The binder covers a surface of a SnoaL-like domain-containing protein from Burkholderia that is formed mainly by β-strands and their adjoining loops, with a small contribution from a helix.

Target sequence: MDREQRDEASRRWIQAAAQTPEAQALIALGWQVVSPYGYSHASGWTIERCKIDGEWRTLLWKGLHIYDRFPDPEAAATHHADLTLDRS

The binder is a nanobody (VHH) with this starting sequence: QVQLQESGGGLVQAGGSLRLSCAASGTDFSDAITGWYRQAPGKERELVAGIRSDDTTEYADSVKSRFTISRDNAKNTVYLQMNSLKPEDTAVYYCAAFDRIYTGELYWGQGTQVTVSS

Co-folded model of the target and the binder:
Amino acid sequence: MDREQRDEASRRWIQAAAQTPEAQALIALGWQVVSPYGYSHASGWTIERCKIDGEWRTLLWKGLHIYDRFPDPEAAATHHADLTLDRS
Amino acid sequence: QVQLQESGGGLVQAGGSLRLSCAASGTDFSDAITGWYRQAPGKERELVAGIRSDDTTEYADSVKSRFTISRDNAKNTVYLQMNSLKPEDTAVYYCAAFDRIYTGELYWGQGTQVTVSS
């Protein structure tokens, strides 16, 4: 598969991923789908579904710092909201 | 299959220098987020230095000005130049590569020990 075909496949995967209930929940929390596996936030944080040794993990990143592991992207986004804004 | 091979670790006196190398096969570092992370006994793995596909870099505060990350795309290799080493830099250093776009795979090397003696 040449580069143009790979890039088009990636765009189709992102479009499909954005239609999922998970992605819609993340979008509602202010996140943007940036890959089939990841979300970005204007704060510079990302949530990435990472495959490590055949096992999927949800990781919250601050830039290139791996901040922590979560059960799913919604848990990561909720935790990020608590870290970035203290709501009283 | 992707493999990351670290080299260049060892025992060094405080104030000394080391250069770590991470050579990759099965993936192209030019399209990945790559970097170095370290783990001392009883501590969590932490970022040391990372480099993105657009060559922007990020460093832990504890290593700024002393460590330099670089990438040679022709050799598919990432380097960490470590100067002015301190005993608190003692750790296992892991190379990482993350293909966030195509596969979602986060690859880790097996690690190389760096020990800085006083």

All structures and outcomes described here are model predictions rather than experimental results. Residues are numbered sequentially along each chain, not by an antibody scheme.

At the outset, the binder's CDR1, CDR2 and framework gather around target residues Gly63 to Ile66. Its CDR3 runs along the target strand bearing Glu48 to Ile52 and reaches target Ser35, Tyr37 and Arg6. Each mutant is made from, and compared with, the best binder design so far, called the reference.

## Mutant 1

The mutations p.Gly50Thr and p.Ile51Val alter CDR2 residues that only graze target Leu64. This mutant should bind far less tightly than the reference, and is set aside. It has no reliable placement on the target. Threonine may crowd a site suited to glycine, although the two changes are not separated.

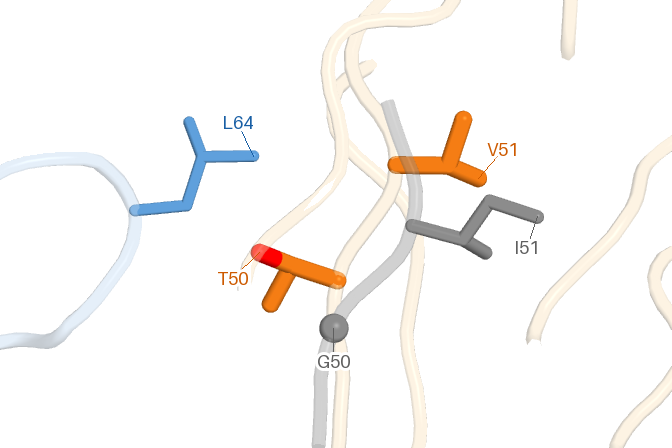
The mutations p.Gly50Thr and p.Ile51Val near target Leu64, with old side chains gray, new ones orange and target residues blue. The close-ups each come from a single predicted structure, whose polar contacts are dashed; a bond that most other predictions lack is treated as absent in the text.

## Mutant 2

Here p.Glu58Asp accompanies p.Arg100Thr. Binder Glu58 lies against target Gly63 and Leu64 and hydrogen-bonds to His65 and the Leu64 backbone. Binder Arg100 forms a salt bridge with target Glu48 and a backbone hydrogen bond to Ser35. Much weaker binding is computed for the pair, and the reference stands. No dependable complex emerges, perhaps because aspartate has less reach, or because threonine cannot supply the positive charge.

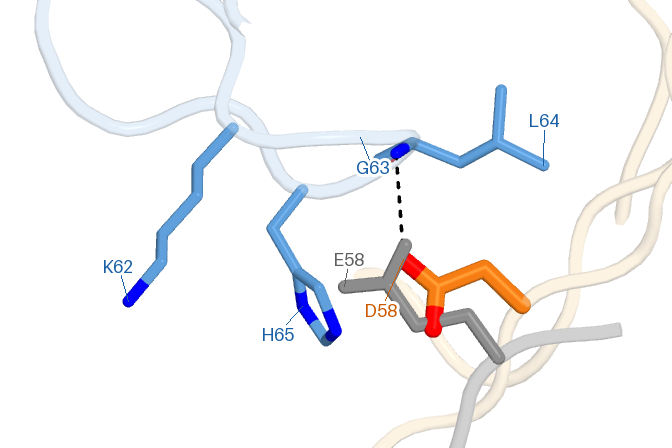
The p.Glu58Asp site beside target Lys62 to His65.

## Mutant 3

In CDR3, p.Ile101Thr replaces a residue in light contact with target Ser10, Ser35, Pro36 and Tyr37. Of the two designs, the better predicted binder is the mutant, which becomes the reference. Threonine still brushes target Ser10, Pro36 and Tyr37. The contacts do not explain the gain, though a smaller, polar side chain may suit this loosely packed position.

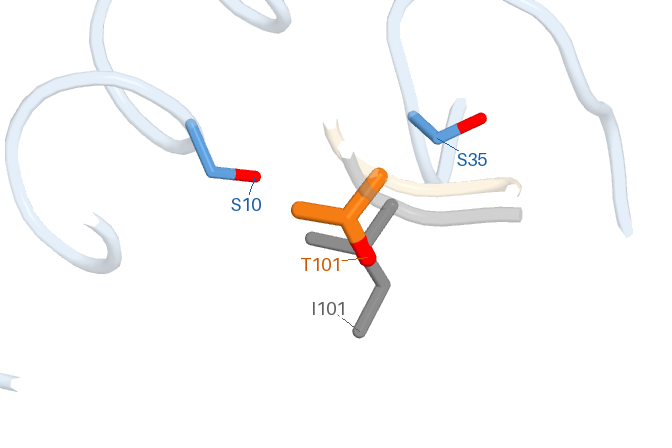
The p.Ile101Thr site with target Ser10 and Ser35.

## Mutant 4

This mutant combines p.Thr103Val and p.Leu106Glu. Binder Thr103 skims target Tyr37 and Trp56, while binder Leu106 rests on target Cys50 and Ile52 and shares a main-chain hydrogen bond with Lys51. The mutant should bind much more weakly than the reference, and is dropped. Its position on the target is uncertain. A charge on a nonpolar patch is a plausible cause, but the valine may contribute.

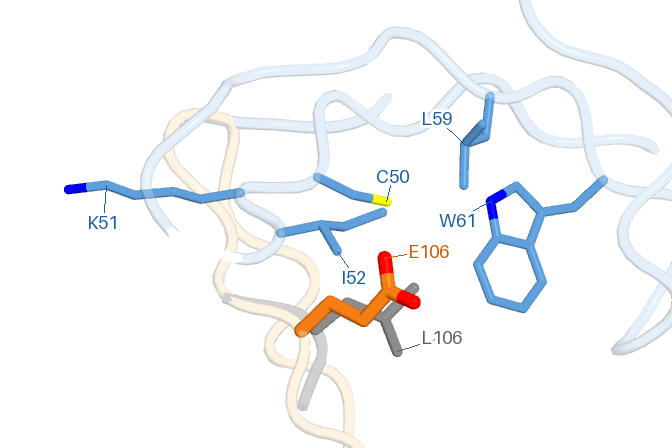
The p.Leu106Glu mutation laid onto the earlier pose, near target Cys50, Ile52 and Trp61.

## Mutant 5

With p.Arg52Ile and p.Leu106Tyr, the changes fall on the binder arginine lying against target Leu64 and the leucine covering target Cys50 and Ile52. Computed binding is far weaker, so neither is kept. No bound arrangement is predicted with confidence. Tyrosine may be too bulky for the leucine's site, although losing the arginine could also matter.

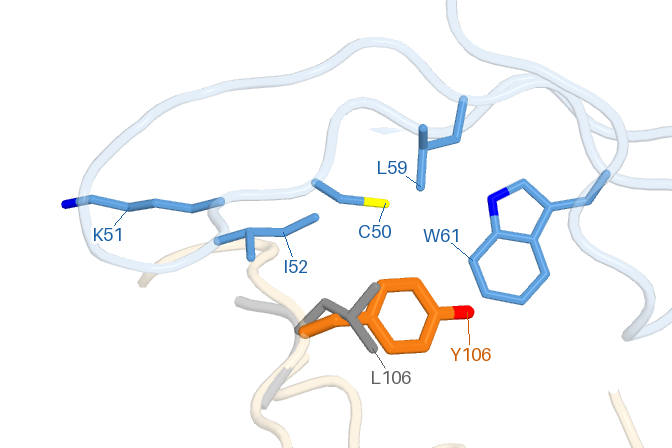
The p.Leu106Tyr mutation laid onto the earlier pose, near target Cys50, Ile52 and Trp61.

## Mutant 6

The mutations are p.Asp31Gln and p.Thr103Lys. In this reference, CDR1 Asp31 forms a salt bridge with target Arg6, and binder Thr103 lightly meets target Tyr37 and Trp56. Of the two designs, the reference is predicted to bind far better, and it stays. The mutant cannot be placed reliably. Both changes make the binder more positive, which may be unfavorable near the target arginine.

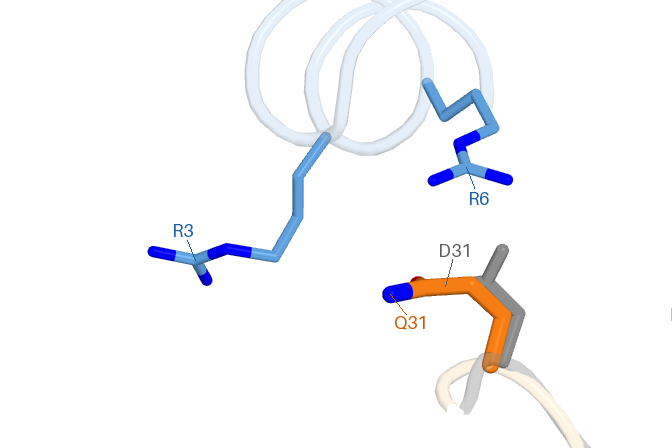
The p.Asp31Gln mutation superposed on the earlier pose, with target Arg3 and Arg6.

## Mutant 7

Two CDR3 residues grow through p.Tyr102Trp and p.Gly104Ala. Binder Tyr102 leans on target Arg6 and makes a backbone hydrogen bond to target Tyr37, while binder Gly104 pairs with the main chain of target Lys51. The mutant should bind less tightly than the reference, and is not retained. These contacts survive, and the alanine gains contact with target Tyr37 and Trp56, but binder Leu106 leaves target Cys50. The added bulk may shift the loop, offsetting the new packing.

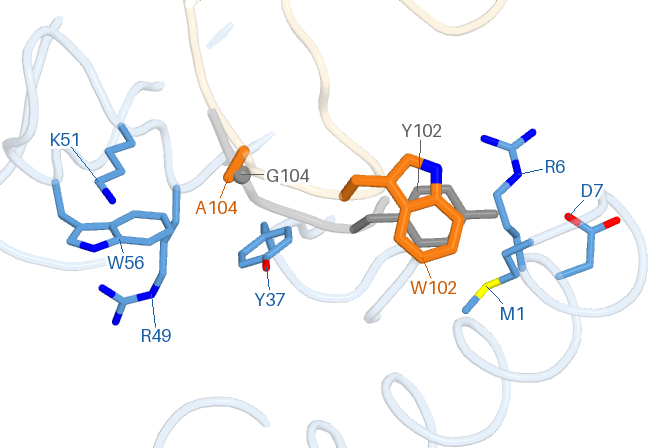
The p.Tyr102Trp and p.Gly104Ala sites with target Arg6, Tyr37, Lys51 and Trp56.

## Mutant 8

Both p.Ile33Leu and p.Arg52Glu replace side chains that press against target Leu64. Much weaker binding is computed, and the reference is unchanged. The new leucine touches target Trp61 as well as Leu64, but the glutamate scarcely reaches Leu64, and binder Arg100 loses its hydrogen bond to target Ser35. Poorer enclosure of Leu64 may contribute, though neither mutation is tested alone.

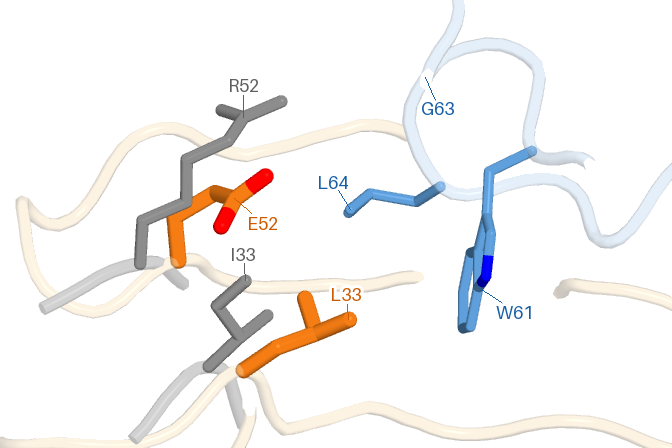
The p.Ile33Leu and p.Arg52Glu sites with target Trp61, Gly63 and Leu64.

## Mutant 9

On its own, p.Leu106Ser removes the side chain covering target Cys50 and Ile52. Between mutant and reference, the prediction strongly favors the reference, which is kept. The mutant finds no trustworthy binding mode. Serine could still make the main-chain bond to target Lys51, so the loss points to leucine's nonpolar bulk as the missing feature.

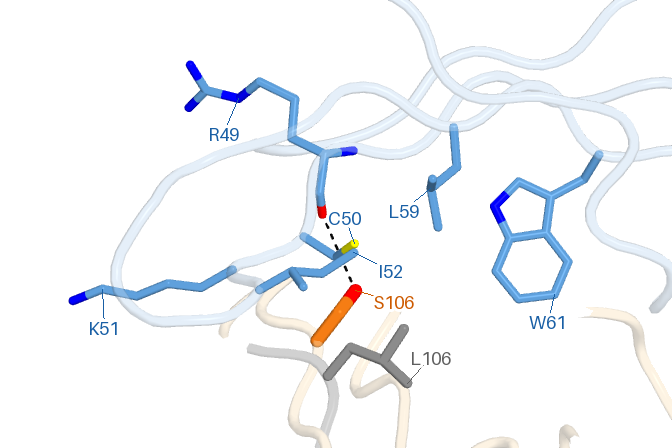
The p.Leu106Ser site with target Arg49 to Ile52, Leu59 and Trp61.

## Mutant 10

The pair p.Asp31Asn and p.Tyr102Lys alters the binder aspartate that pairs with target Arg6 and the ring that lies against it. Binding is computed to be far weaker, and both are discarded. The geometry of the complex is unresolved. Removing a negative charge and adding a positive one could turn attraction to the arginine into repulsion.

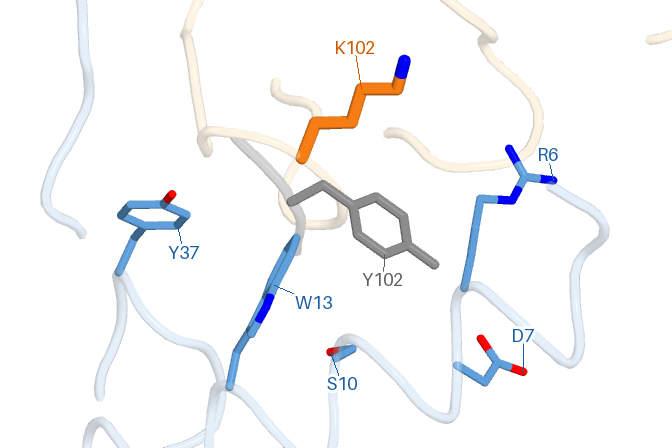
The p.Tyr102Lys mutation superposed on the earlier pose, near target Arg6, Trp13 and Tyr37.

## Mutant 11

The single mutation p.Tyr102Val takes away the ring beside target Arg6. This mutant should bind less tightly than the reference, which remains. Valine preserves the backbone bond to target Tyr37 but loses the Arg6 contact. Binder Asp31, Arg100 and Leu106 also lose their links to target Arg6, Ser35 and Cys50, respectively. Tyrosine may therefore help seat the whole loop, in a way that depends on its particular shape.

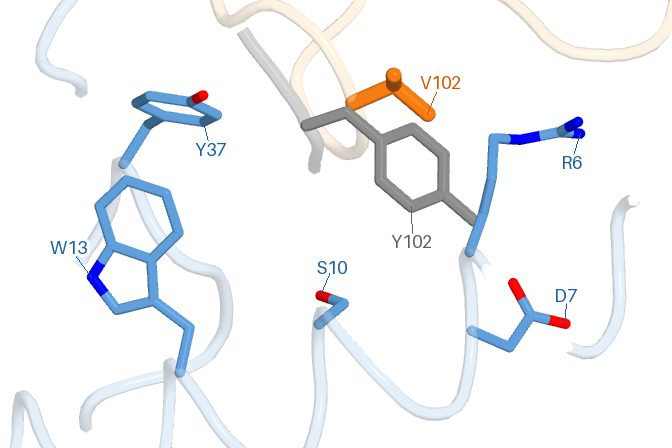
The p.Tyr102Val site with target Arg6, Trp13 and Tyr37.

## Mutant 12

In CDR1 and CDR2, p.Ala32Leu and p.Ser53Ile enlarge residues that have no consistent target contact. Tighter binding is computed, and the mutant becomes the reference. Neither new side chain engages the target steadily, but binder Arg100 now lies against target Glu48 in addition to forming the salt bridge. An indirect effect on loop shape is possible, and cannot be assigned to either mutation.

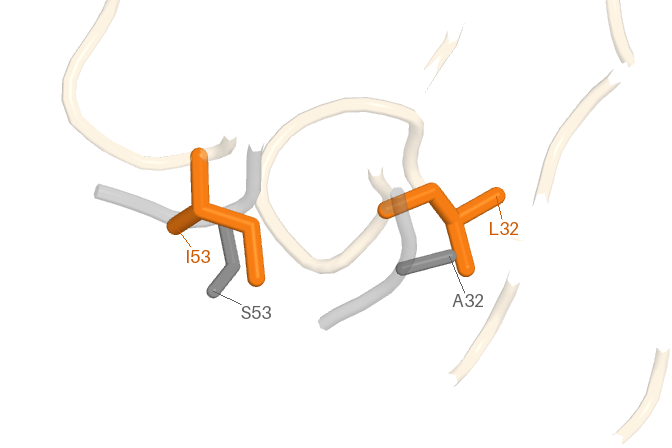
The p.Ala32Leu and p.Ser53Ile sites, with no target residue close enough to draw.

## Mutant 13

Here p.Phe29Ile accompanies p.Phe98His. Binder Phe29 makes no lasting target contact, whereas Phe98 in CDR3 meets target Glu48, Cys50 and Trp61. Of the two designs, the mutant is the better predicted binder and is carried forward. Histidine keeps the Glu48 and Trp61 contacts but not Cys50, and binder Leu106 now reaches target Trp61. A smaller, polar ring may suit the neighboring glutamate and leave room for the leucine, although p.Phe29Ile could also be responsible.

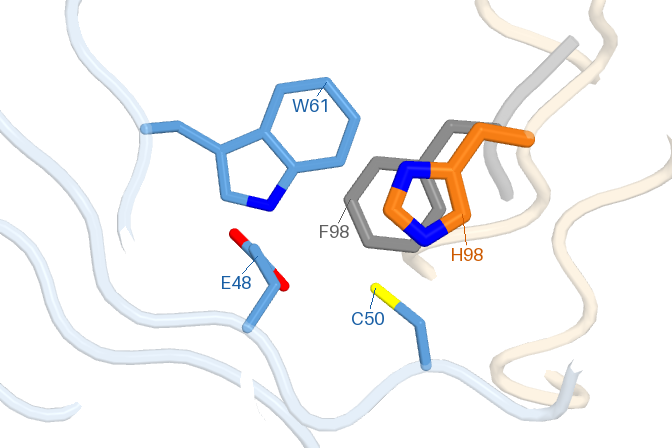
The p.Phe98His site with target Glu48, Cys50 and Trp61.

## Mutant 14

The mutation p.Thr103Pro changes a residue in only glancing contact with target Tyr37 and Trp56. The mutant should bind far less tightly than the reference, and is dropped. No convincing complex is obtained. Such light contacts hardly explain the loss, but proline restricts the backbone and may disturb the adjacent pairing of binder Gly104 with target Lys51.

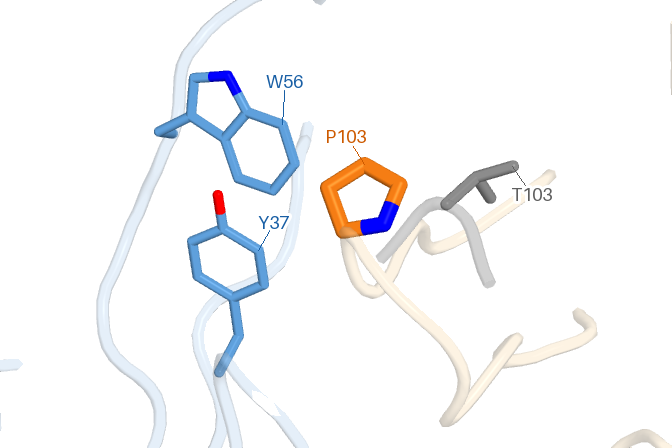
The p.Thr103Pro site with target Tyr37 and Trp56.

## Mutant 15

Neighboring residues change in p.Glu105Asp and p.Leu106Arg. Binder Glu105 lies along target Lys51, and binder Leu106 covers target Cys50, Ile52 and Trp61. Computed binding is much weaker, leaving the reference in place. The mutant's placement is doubtful. Arginine probably fits the nonpolar patch poorly, and the shorter aspartate may add to the cost.

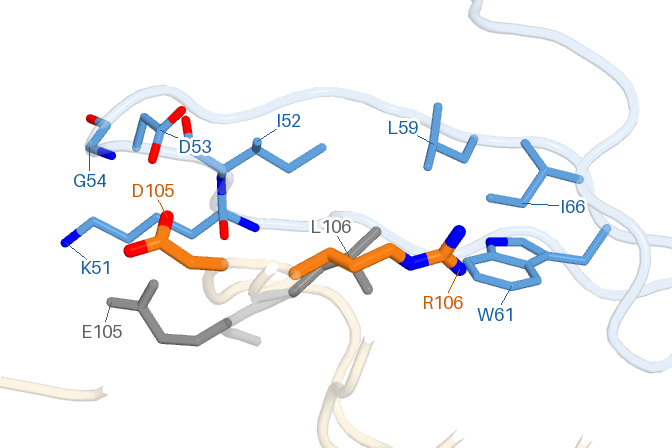
The mutations p.Glu105Asp and p.Leu106Arg laid onto the earlier pose, near target Lys51, Ile52 and Trp61.

## Mutant 16

This mutant carries p.Gly50Glu, at the edge of target Leu64, and p.Arg100Val, which replaces the partner of target Glu48 and Ser35. Of the two designs, the reference is expected to bind far better and is retained. New contacts cannot be assigned reliably. Valine forfeits the salt bridge and glutamate may crowd the glycine's site, so either could account for the result.

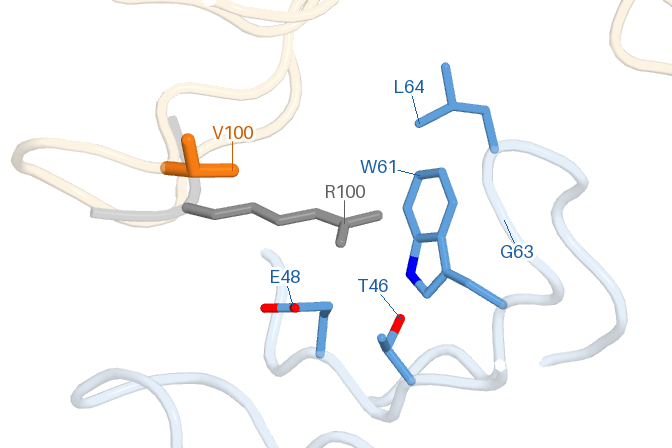
The p.Arg100Val mutation superposed on the earlier pose, near target Thr46, Glu48 and Trp61.

## Mutant 17

The mutations are p.Glu58Phe and p.Thr101Met. Binder Glu58 sits against target Gly63 and Leu64 and hydrogen-bonds to the latter's backbone, while binder Thr101 grazes target Pro36 and Tyr37. The mutant should bind much less tightly, and is set aside. It has no well-defined position on the target. Phenylalanine cannot reproduce glutamate's hydrogen bonding, and methionine returns nonpolar bulk to position 101, both plausible costs.

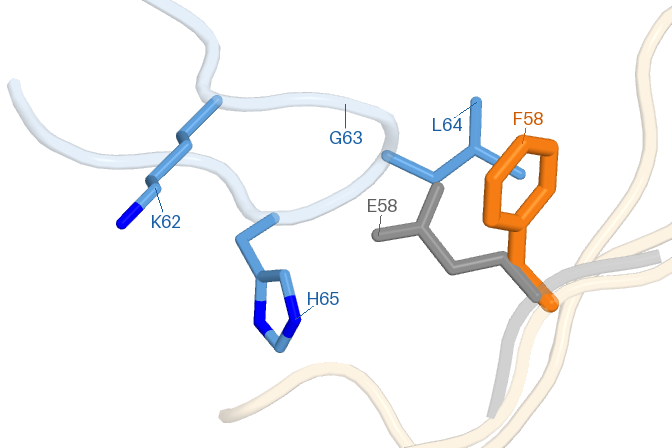
The p.Glu58Phe mutation laid onto the earlier pose, beside target Lys62 to His65.

## Mutant 18

Alone, p.Leu106Asp replaces the side chain resting on target Cys50, Ile52 and Trp61. Far weaker binding is computed, and the reference stands. No credible bound structure results. Aspartate is branched like leucine but shorter and charged, which again suggests that this site needs nonpolar packing.

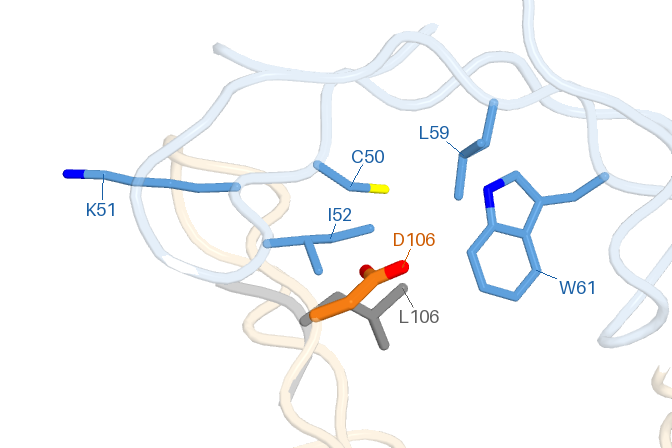
The p.Leu106Asp mutation laid onto the earlier pose, near target Cys50, Ile52 and Trp61.

## The resulting design

The best design overall is mutant 13, which carries p.Phe29Ile, p.Ala32Leu, p.Ser53Ile, p.Phe98His and p.Ile101Thr. It is predicted to bind far better than the starting nanobody, and its interface is modelled with confidence.

Final sequence: QVQLQESGGGLVQAGGSLRLSCAASGTDISDLITGWYRQAPGKERELVAGIRIDDTTEYADSVKSRFTISRDNAKNTVYLQMNSLKPEDTAVYYCAAHDRTYTGELYWGQGTQVTVSS

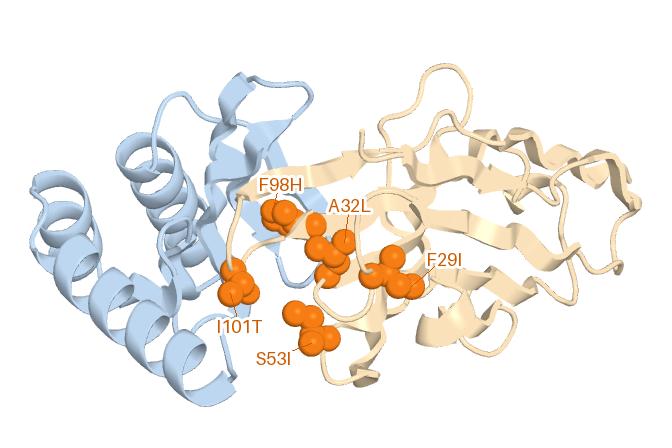
The final complex, with the target pale blue, the binder pale orange and side chains that differ from the start as orange spheres.

## What the target favors

The predictions favor a CDR3 that pairs with the main chain of target Lys51 through binder Gly104 and Leu106, with the leucine covering target Cys50, Ile52 and Trp61. They also favor a positive side chain at binder position 100, facing target Glu48, and tyrosine at 102 against target Arg6. Target Leu64 forms a second anchor, surrounded by binder Ile33, Leu47, Arg52 and Glu58, with binder Tyr37 and Glu58 hydrogen-bonding to its backbone. The untested framework aromatics Tyr37 and Trp108 cover target Ile66. Support for keeping binder Ile33, Gly50, Arg52, Glu58 and Arg100 comes only from paired mutations.

The predicted gains leave these anchors intact. They come with threonine at binder position 101, histidine at 98 together with isoleucine at 29, and larger aliphatic residues at 32 and 53 together. The predictions argue most clearly against small polar or charged residues at binder position 106, proline at 103 and loss of the ring at 102, and more tentatively against added positive charge near target Arg6.